Designing a minibinder for a bacterial YtkA-like protein

The target is a bacterial YtkA-like domain-containing protein.

Target sequence: MYLRSIIAIAGMLVTSCLSPHQTVVTDTGGGTWSESAEIEIPNADTVTPRDLYIVVRYNDSFRDDTLRLTIRTISPDSLVFEESYTLGLPPRRHPAALAEEASVPYRRHVIFPDSGIYRMAFTPAMPVRGVEAIGINQQKSE

Starting binder sequence: MEEISLEEFKELFKKALKRVKSEPVKAFKSDDGNLYGLITKKGDSYPLYLFGAKTPKSMPIFFDEVEDLDEAIELVKELLEQ

Here is the predicted structure of the unmutated complex.
């Protein structure tokens, strides 16, 4: 019956809109990463402070304890914040695992004052091996 | 970190400052000139912002709000001297 299928699809879309925190990631391949990796961050809440975490998935080919990045944040109306950032990655907790995921504090109490699509671009300072994905988790500030 | 005049800050970030609704109080520049900090006032509190260097289209980043000016200065210093 088509009616039950339509309801299920609509329910899944509503569930994603009700999430209390958001994680957006993009793949960086897991081999050698040297190009800019960009994510889109939809924003509707222009007043609530957020804590931002950089989320990185990395495998045993990543041999350093830091990841040097240029991070650009672009507002819906094309304002830009750009910085150099050295991301500290914790030691792998499960050496037998193929990959680890880390959530590293980036900024506290950030407000995104515009509604629309923010973009963030992550560019490694030099080619890096073993990073499989990078992105942002945001949570409402306590 | 170096304190700069509000007049100098306002000239650098004239367009971006339209996005900041609280009153500017003090402005700072990192030693390498790549980041700026702005302390503003809203009632009894001090909202704090970061600005990227070298563009009038810089996006202000709100990053904290405190009730004490000396605490505000220390937080800006901590971020600009990383």
């Amino acid at each position: 019956m088509y009616l039950r299928s339509i309801i299920a699809i609509a329910g899944m879309l509503v569930t994603s809109c009700l999430s209390p925190h958001q994680t957006v990631v993009t793949d960086t391949g897991g081999g050698t990463w040297s190009e800019s990796a960009e994510i889109e961050i939809p924003n509707a809440d222009t007043v609530t402070p957020r804590d931002l975490y950089i989320v990185v998935r990395y495998n045993d080919s990543f041999r350093d304890d830091t990841l040097r990045l240029t991070i650009r944040t672009i507002s819906p109306d094309s304002l830009v914040f750009e910085e150099s950032y050295t991301l500290g990655l914790p030691p792998r907790r499960h050496p037998a695992a193929l990959a680890e995921e880390a959530s590293v504090p980036y900024r506290r109490h950030v407000i995104f004052p515009d509604s629309g699509i923010y973009r963030m671009a992550f560019t490694p300072a030099m080619p890096v091996r073993g990073v499989e994905a990078i992105g942002i988790n945001q949570q409402k500030s306590e | 970190m170096e304190e700069i005049s509000l007049e100098e800050f306002k000239e650098l970030f004239k367009k971006a400052l339209k996005r900041v609704k609280s009153e500017p109080v003090k402005a700072f520049k990192s030693d390498d000139g790549n980041l700026y900090g702005l302390i503003t006032k809203k009632g009894d509190s001090y909202p704090l912002y970061l600005f990227g260097a070298k563009t009038p289209k810089s996006m202000p980043i709100f990053f904290d709000e405190v009730e004490d000016l000396d605490e505000a200065i220390e937080l800006v210093k901590e971020l600009l001297e990383q």

All structures and binding outcomes here are computational estimates, and none has been measured.

What happens with Leu79Phe, in the binder's third helix?

Prediction: The variant is a poorer predicted binder than the starting design, which remains the reference. Leu79 only grazes target Arg107, and with phenylalanine the complex cannot be modelled reliably. The rigid ring may fit badly beside that arginine.

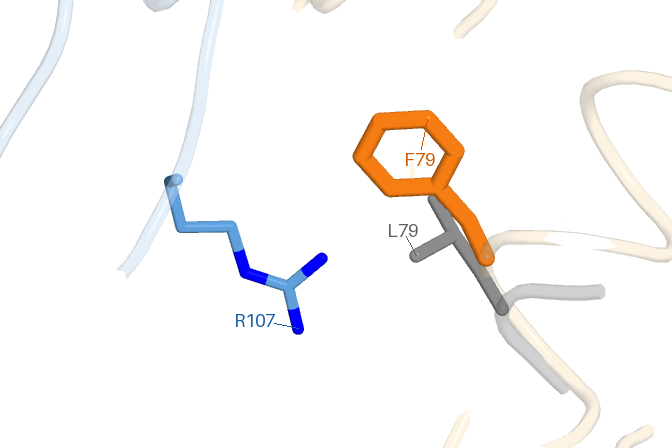
Leu79Phe near target Arg107, with the old side chain gray, the new one orange and target residues blue. Dashes in these pictures mark polar contacts in a single prediction; the text counts only contacts that most of the models share.

How does Phe51Glu, in the binder's third strand, compare?

Prediction: Expected affinity is about the same, and the reference stays. Phenylalanine and glutamate each make only glancing contact with target Phe81, which may be why such different chemistry matters so little.

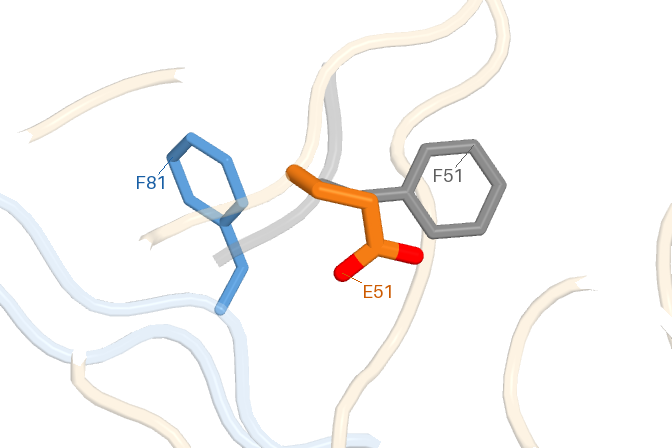
Phe51Glu beside target Phe81.

What if the binder takes Ser58Arg in a loop, with Ile61Arg and Phe63Val in its fourth strand?

Prediction: These changes are expected to reduce affinity sharply. In the reference, Ile61 rests against target Phe81 and Val110, while Ser58 and Phe63 hardly meet the target. The variant has no dependable placement. A charge on that hydrophobic patch is a plausible cause, though it is not tested alone.

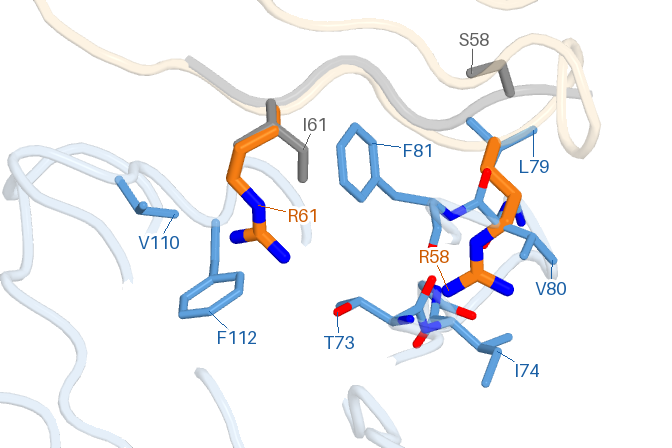
Ile61Arg and Ser58Arg laid onto the reference pose, near target Leu79, Val80, Phe81 and Val110.

What does a larger ring do, with Phe63Trp alone in the binder?

Prediction: It is predicted to impair binding. Phe63 brushes target Arg108 and His109, and tryptophan leaves the binding mode uncertain. There may be little room for extra bulk here.

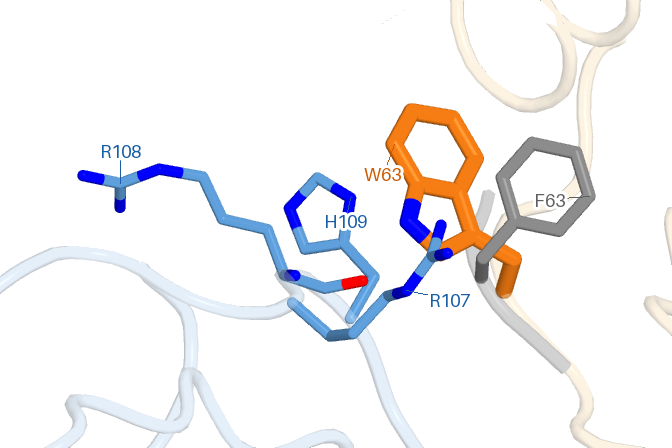
Phe63Trp near target Arg107, Arg108 and His109.

How does the binder fare with Arg19Leu in its second helix, plus Phe63Arg and Leu79Val?

Prediction: This is a poorer predicted binder. Arg19 forms salt bridges with target Asp77 and Asp114 and leans on the target's Leu79, whereas the other replaced residues are peripheral. Leucine cannot pair with those acids, but with simultaneous changes and no trustworthy model, that explanation is tentative.

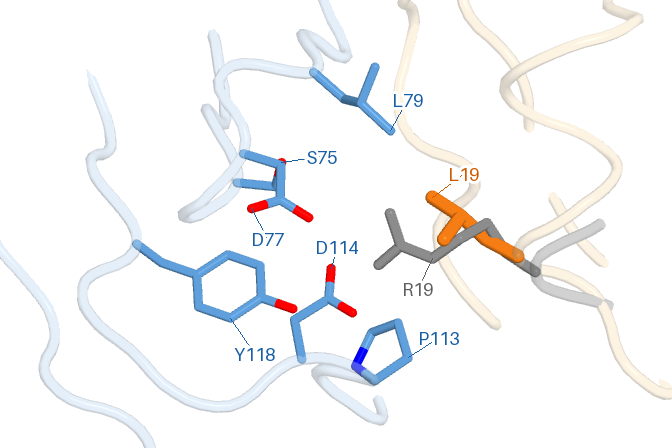
Arg19Leu near target Asp77, Leu79 and Asp114.

What about Leu50Gln in the binder's third strand, Pro60Phe in the following loop and Phe62Leu in the fourth strand?

Prediction: Binding is predicted to be severely impaired. Leu50 normally covers target Phe81, Phe62 lies against target Ile111, and Pro60 has no lasting contact. No convincing complex emerges. Polar glutamine may suit Phe81 poorly, and losing proline may loosen the loop.

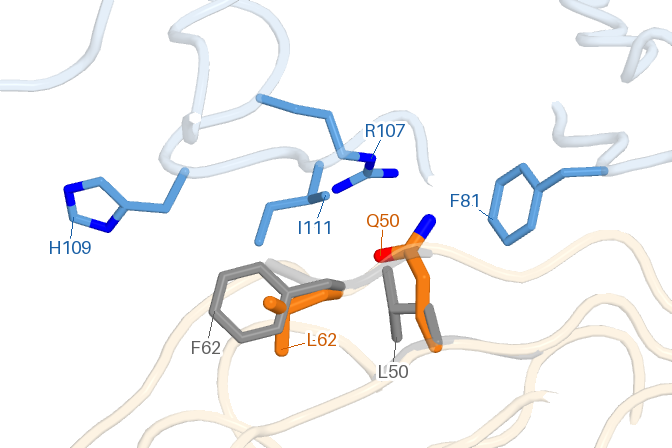
Phe62Leu and Leu50Gln laid onto the reference pose, near target Phe81 and Ile111.

What follows from the binder changes Leu50Tyr, Ser58Leu and Phe62Asp?

Prediction: The result is a much poorer predicted binder. The residues facing target Phe81 and Ile111 are replaced again, along with a serine that skims target Leu79 and Val80, and the binder cannot be placed with confidence. Charged aspartate seems an unlikely partner for Ile111, although any of the changes could contribute.

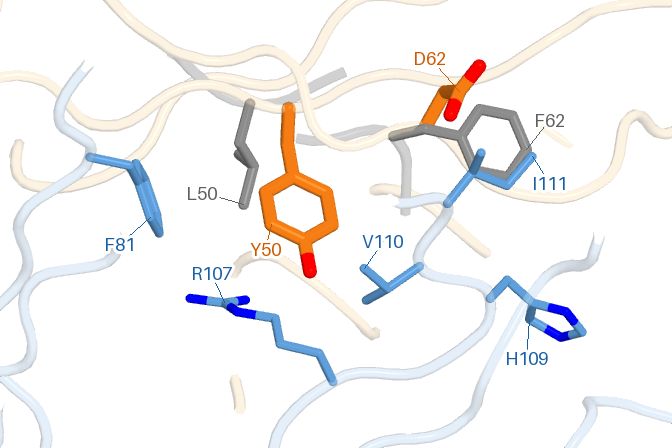
Leu50Tyr and Phe62Asp near target Phe81, Val110 and Ile111.

What happens with Met59Phe in the binder's loop, plus Phe63Val and Glu65Val in its fourth strand?

Prediction: Expected affinity is essentially unchanged, so the reference is kept. Like Met59, Phe59 nestles against target Thr73, Ser75, Leu79, Val80 and Phe81, but it lacks the contact with target Tyr118 and the backbone hydrogen bond to Val80. Position 63 remains marginal and position 65 still has no steady partner. New packing elsewhere, including binder Leu35 against target Glu83, may offset the losses.

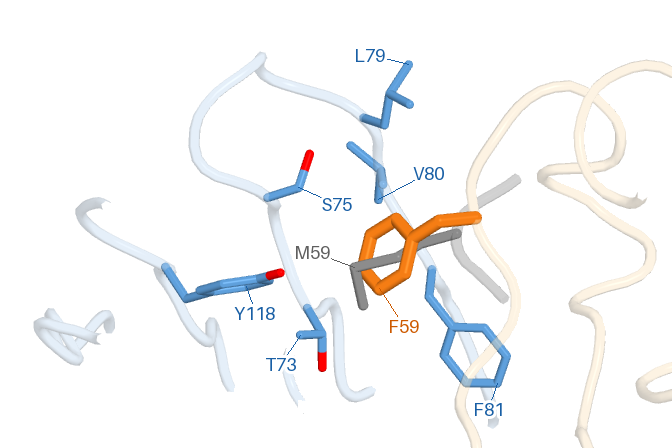
Met59Phe among target Thr73, Ser75, Leu79, Val80, Phe81 and Tyr118.

How does a polar side chain do in the binder's third helix, with Leu79Gln?

Prediction: The change is expected to enhance affinity, and this variant becomes the reference. Where leucine merely grazes target Arg107, glutamine forms a hydrogen bond with it. An amide can accept hydrogen bonds from arginine, which probably turns an incidental neighbor into a useful partner.

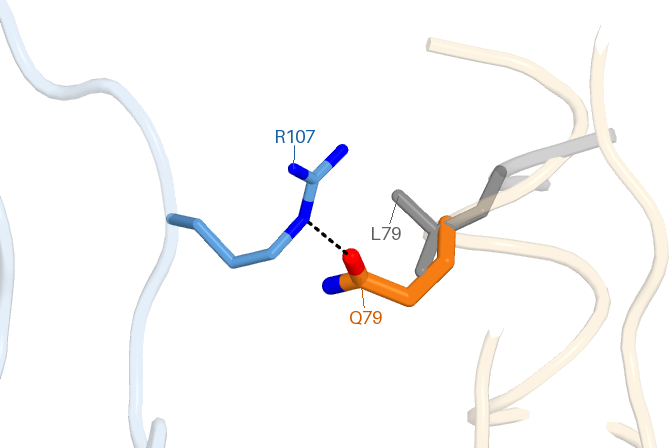
Leu79Gln beside target Arg107.

And Gln79Tyr at the same binder position?

Prediction: Tyrosine is predicted to impair binding greatly. The reference has its hydrogen bond to target Arg107, while the variant yields no reliable arrangement. Together with the phenylalanine result, this suggests that an aromatic ring is unwelcome here, even with a hydroxyl attached.

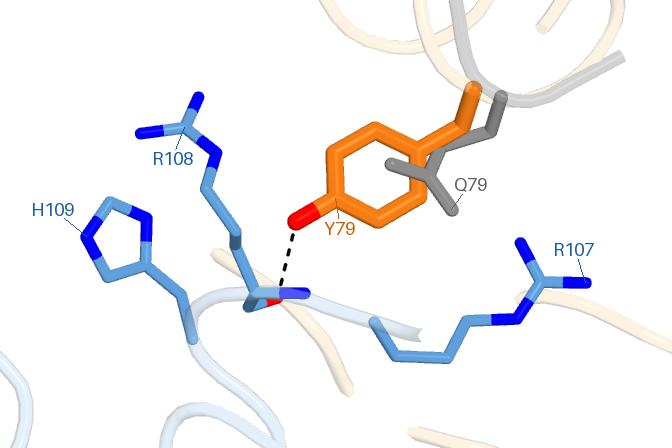
Gln79Tyr near target Arg107, Arg108 and His109.

What does reversing a binder charge with Arg19Glu do?

Prediction: It is expected to reduce affinity substantially. Glutamate keeps the packing against the target's Leu79 but loses the salt bridges to target Asp77 and Asp114. Since the packing survives, charge is the likely explanation, with an acid now facing other acids.

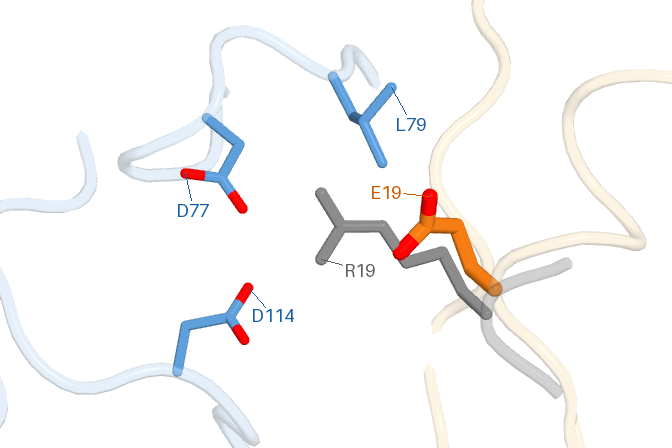
Arg19Glu near target Asp77, Leu79 and Asp114.

How does the binder's loop respond to Met59Glu?

Prediction: This variant is a far poorer predicted binder. Methionine lies across target Thr73, Ser75, Leu79, Val80 and Phe81, and with glutamate the docking becomes uncertain. Burying a carboxylate against this largely nonpolar surface probably costs too much in lost interactions with water.

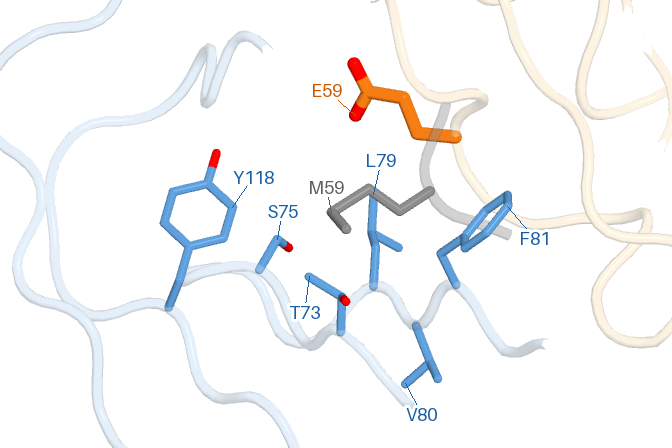
Met59Glu among target Thr73, Ser75, Leu79, Val80 and Phe81.

What if the binder combines Lys57Asn in that loop, Asp64Ser in the fourth strand and Gln79Tyr?

Prediction: The combination is predicted to impair binding severely. In the reference, Lys57 makes a backbone hydrogen bond with target Val80, Asp64 bonds to target His109, and Gln79 bonds to target Arg107. The variant's contacts cannot be assigned reliably. Gln79Tyr is already very costly alone, so this says little about the other changes.

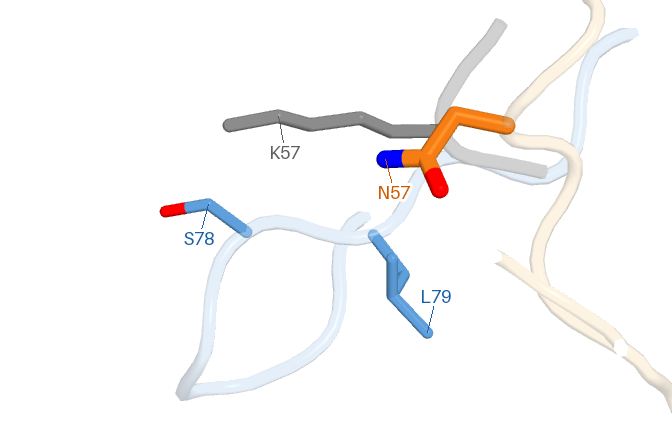
Lys57Asn near target Ser78 and Leu79.

What comes of trimming a side chain in the binder's fourth strand with Ile61Ala?

Prediction: Alanine is expected to reduce affinity. Isoleucine spans target Phe81 and Val110, whereas alanine reaches only Phe81. A methyl group seems too small to cover this hydrophobic patch.

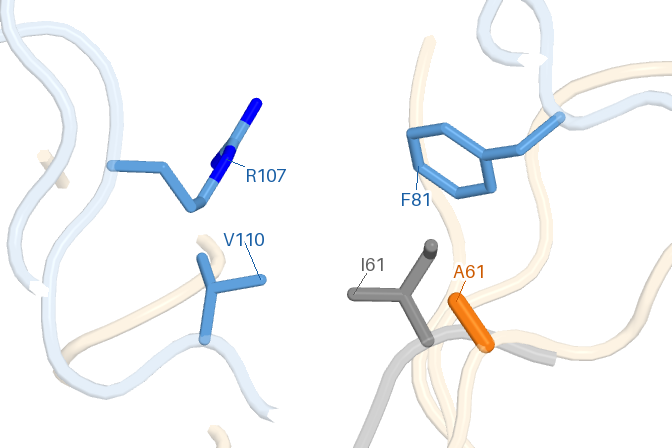
Ile61Ala near target Phe81 and Val110.

And if the binder carries Ile61Asn instead?

Prediction: It is a much poorer predicted binder than the reference. Asparagine also keeps target Phe81 and loses Val110, so the contacts alone do not explain the larger drop. Its amide may add the penalty of a polar group stranded in nonpolar surroundings.

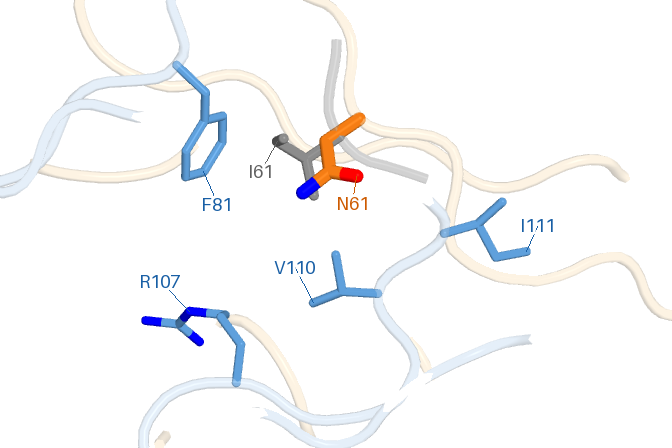
Ile61Asn near target Phe81, Val110 and Ile111.

What is the effect of Asn34Ser, Thr55Trp and Ser58Trp, all in binder loops?

Prediction: Together they are expected to reduce affinity greatly. The original residues touch the target lightly: Asn34 at Glu82 and Ser84, Thr55 at Val80 and Glu82, and Ser58 at Leu79 and Val80. The variant finds no well-defined position. The bulky tryptophans may crowd this target strand, though their effects cannot be separated.

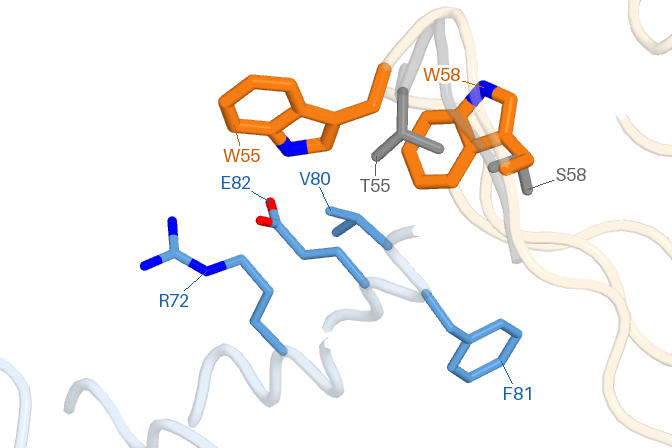
Ser58Trp and Thr55Trp near target Arg72, Val80, Phe81 and Glu82.

What does Met59Pro do in the binder's loop?

Prediction: Proline is predicted to impair binding. Of methionine's broad footprint, only the contact with target Leu79 remains, and the backbone hydrogen bond with target Val80 disappears. Binder Arg19 also loses its salt bridges and packing. Binder Thr55 and Ser58 gain hydrogen bonds to the target backbone, and binder Asp64 settles against target His109, apparently without making up the difference.

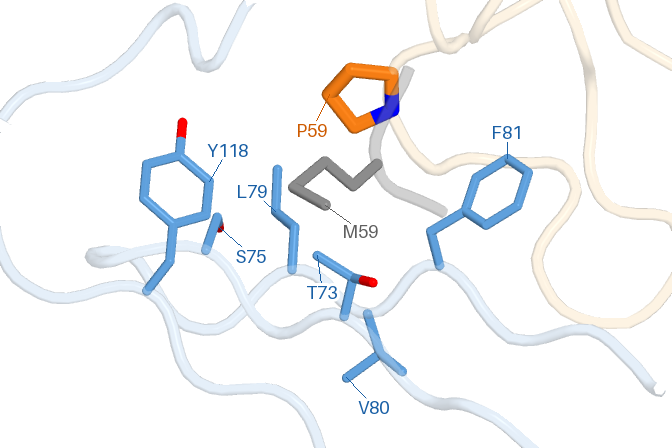
Met59Pro among target Thr73, Ser75, Leu79, Val80 and Phe81.

How does the binder fare with Lys15Glu in its second helix, Gly52Ser in its third strand and Phe62Pro in its fourth?

Prediction: These changes are predicted to improve binding greatly, and all join Gln79 in the new reference. Gly52 scarcely meets the target, but Ser52 presses against target Phe81 and hydrogen bonds to the backbone of target Glu82. Pro62 retains phenylalanine's packing against target Ile111, adds a backbone hydrogen bond with it, and reaches target Pro113. Position 15 has no persistent contact before or after.

The surroundings shift too. Binder Lys54 now meets target Glu83 and binder Thr55 engages target Glu82, while binder Leu35 leaves target Phe81 and binder Lys57 and Met59 lose their backbone bonds with target Val80. Serine and proline may seat the binder more closely along the target's strands, but no single change can be given the credit.

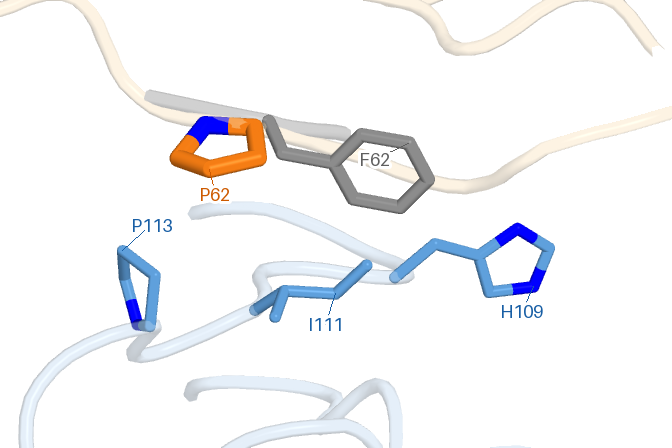
Phe62Pro near target His109, Ile111 and Pro113.

What happens when this binder takes Met59Val, Pro62Glu and Gln79Glu?

Prediction: The variant is a poorer predicted binder, and the reference stands. Val59 keeps target Leu79, Val80 and Phe81 but no longer reaches Thr73 or Ser75. Glu62 holds on to target Ile111, backbone bond included, but loses Pro113. Glu79 trades hydrogen bonds with target Arg107 and Arg108 for a salt bridge to Arg107. Binder Lys54 and Thr55 also lose packing, while binder Phe63 gains some. The losses appear to outweigh the new charge pair, though the individual effects are unresolved.

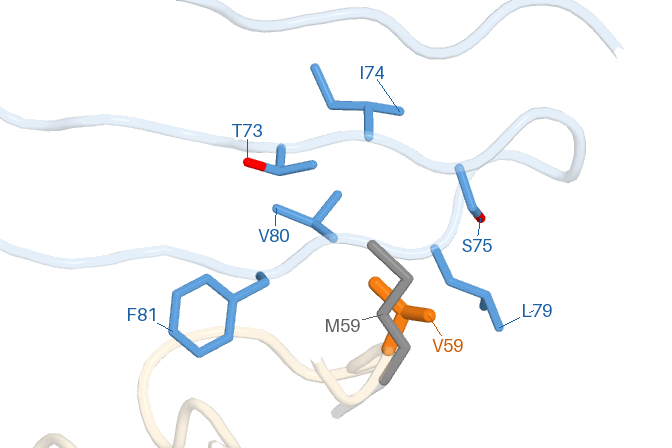
Met59Val among target Thr73, Ser75, Leu79, Val80 and Phe81.

The best design overall carries Lys15Glu, Gly52Ser, Phe62Pro and Leu79Gln. It is a far better predicted binder than the start, and its interface is modelled with confidence.

Final binder sequence: MEEISLEEFKELFKEALKRVKSEPVKAFKSDDGNLYGLITKKGDSYPLYLFSAKTPKSMPIPFDEVEDLDEAIELVKEQLEQ

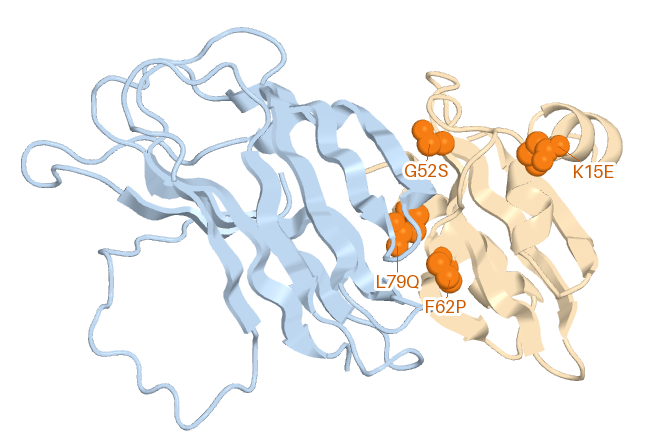
The whole final complex, with the target pale blue, the binder pale orange and side chains that differ from the start as orange spheres.

Against this target, the predictions favor hydrophobic cover for the surface around its Phe81. Binder position 59 suits a large nonpolar side chain such as methionine, with phenylalanine tolerated in one combination. Position 61 suits isoleucine, which also reaches target Val110, and binder Leu50 adds to the cover, although it is never varied alone.

Around that core, the predictions favor glutamine at binder position 79, facing target Arg107, and arginine over glutamate at position 19, near target Asp77 and Asp114, even though the final model shows only its packing against target Leu79. They also favor the combination containing binder Ser52 and Pro62, which bond to the target backbone at Glu82 and Ile111. Small polar binder residues at 55, 58 and 64 supply further hydrogen bonds in the final model.

For predicted affinity, the things to avoid in the binder are an acid at 19, glutamate or proline at 59, a small or polar residue at 61, tryptophan at 63 and aromatic rings at 79. Bulky residues at 55 and 58 also look unfavorable, though that evidence comes only from combined changes.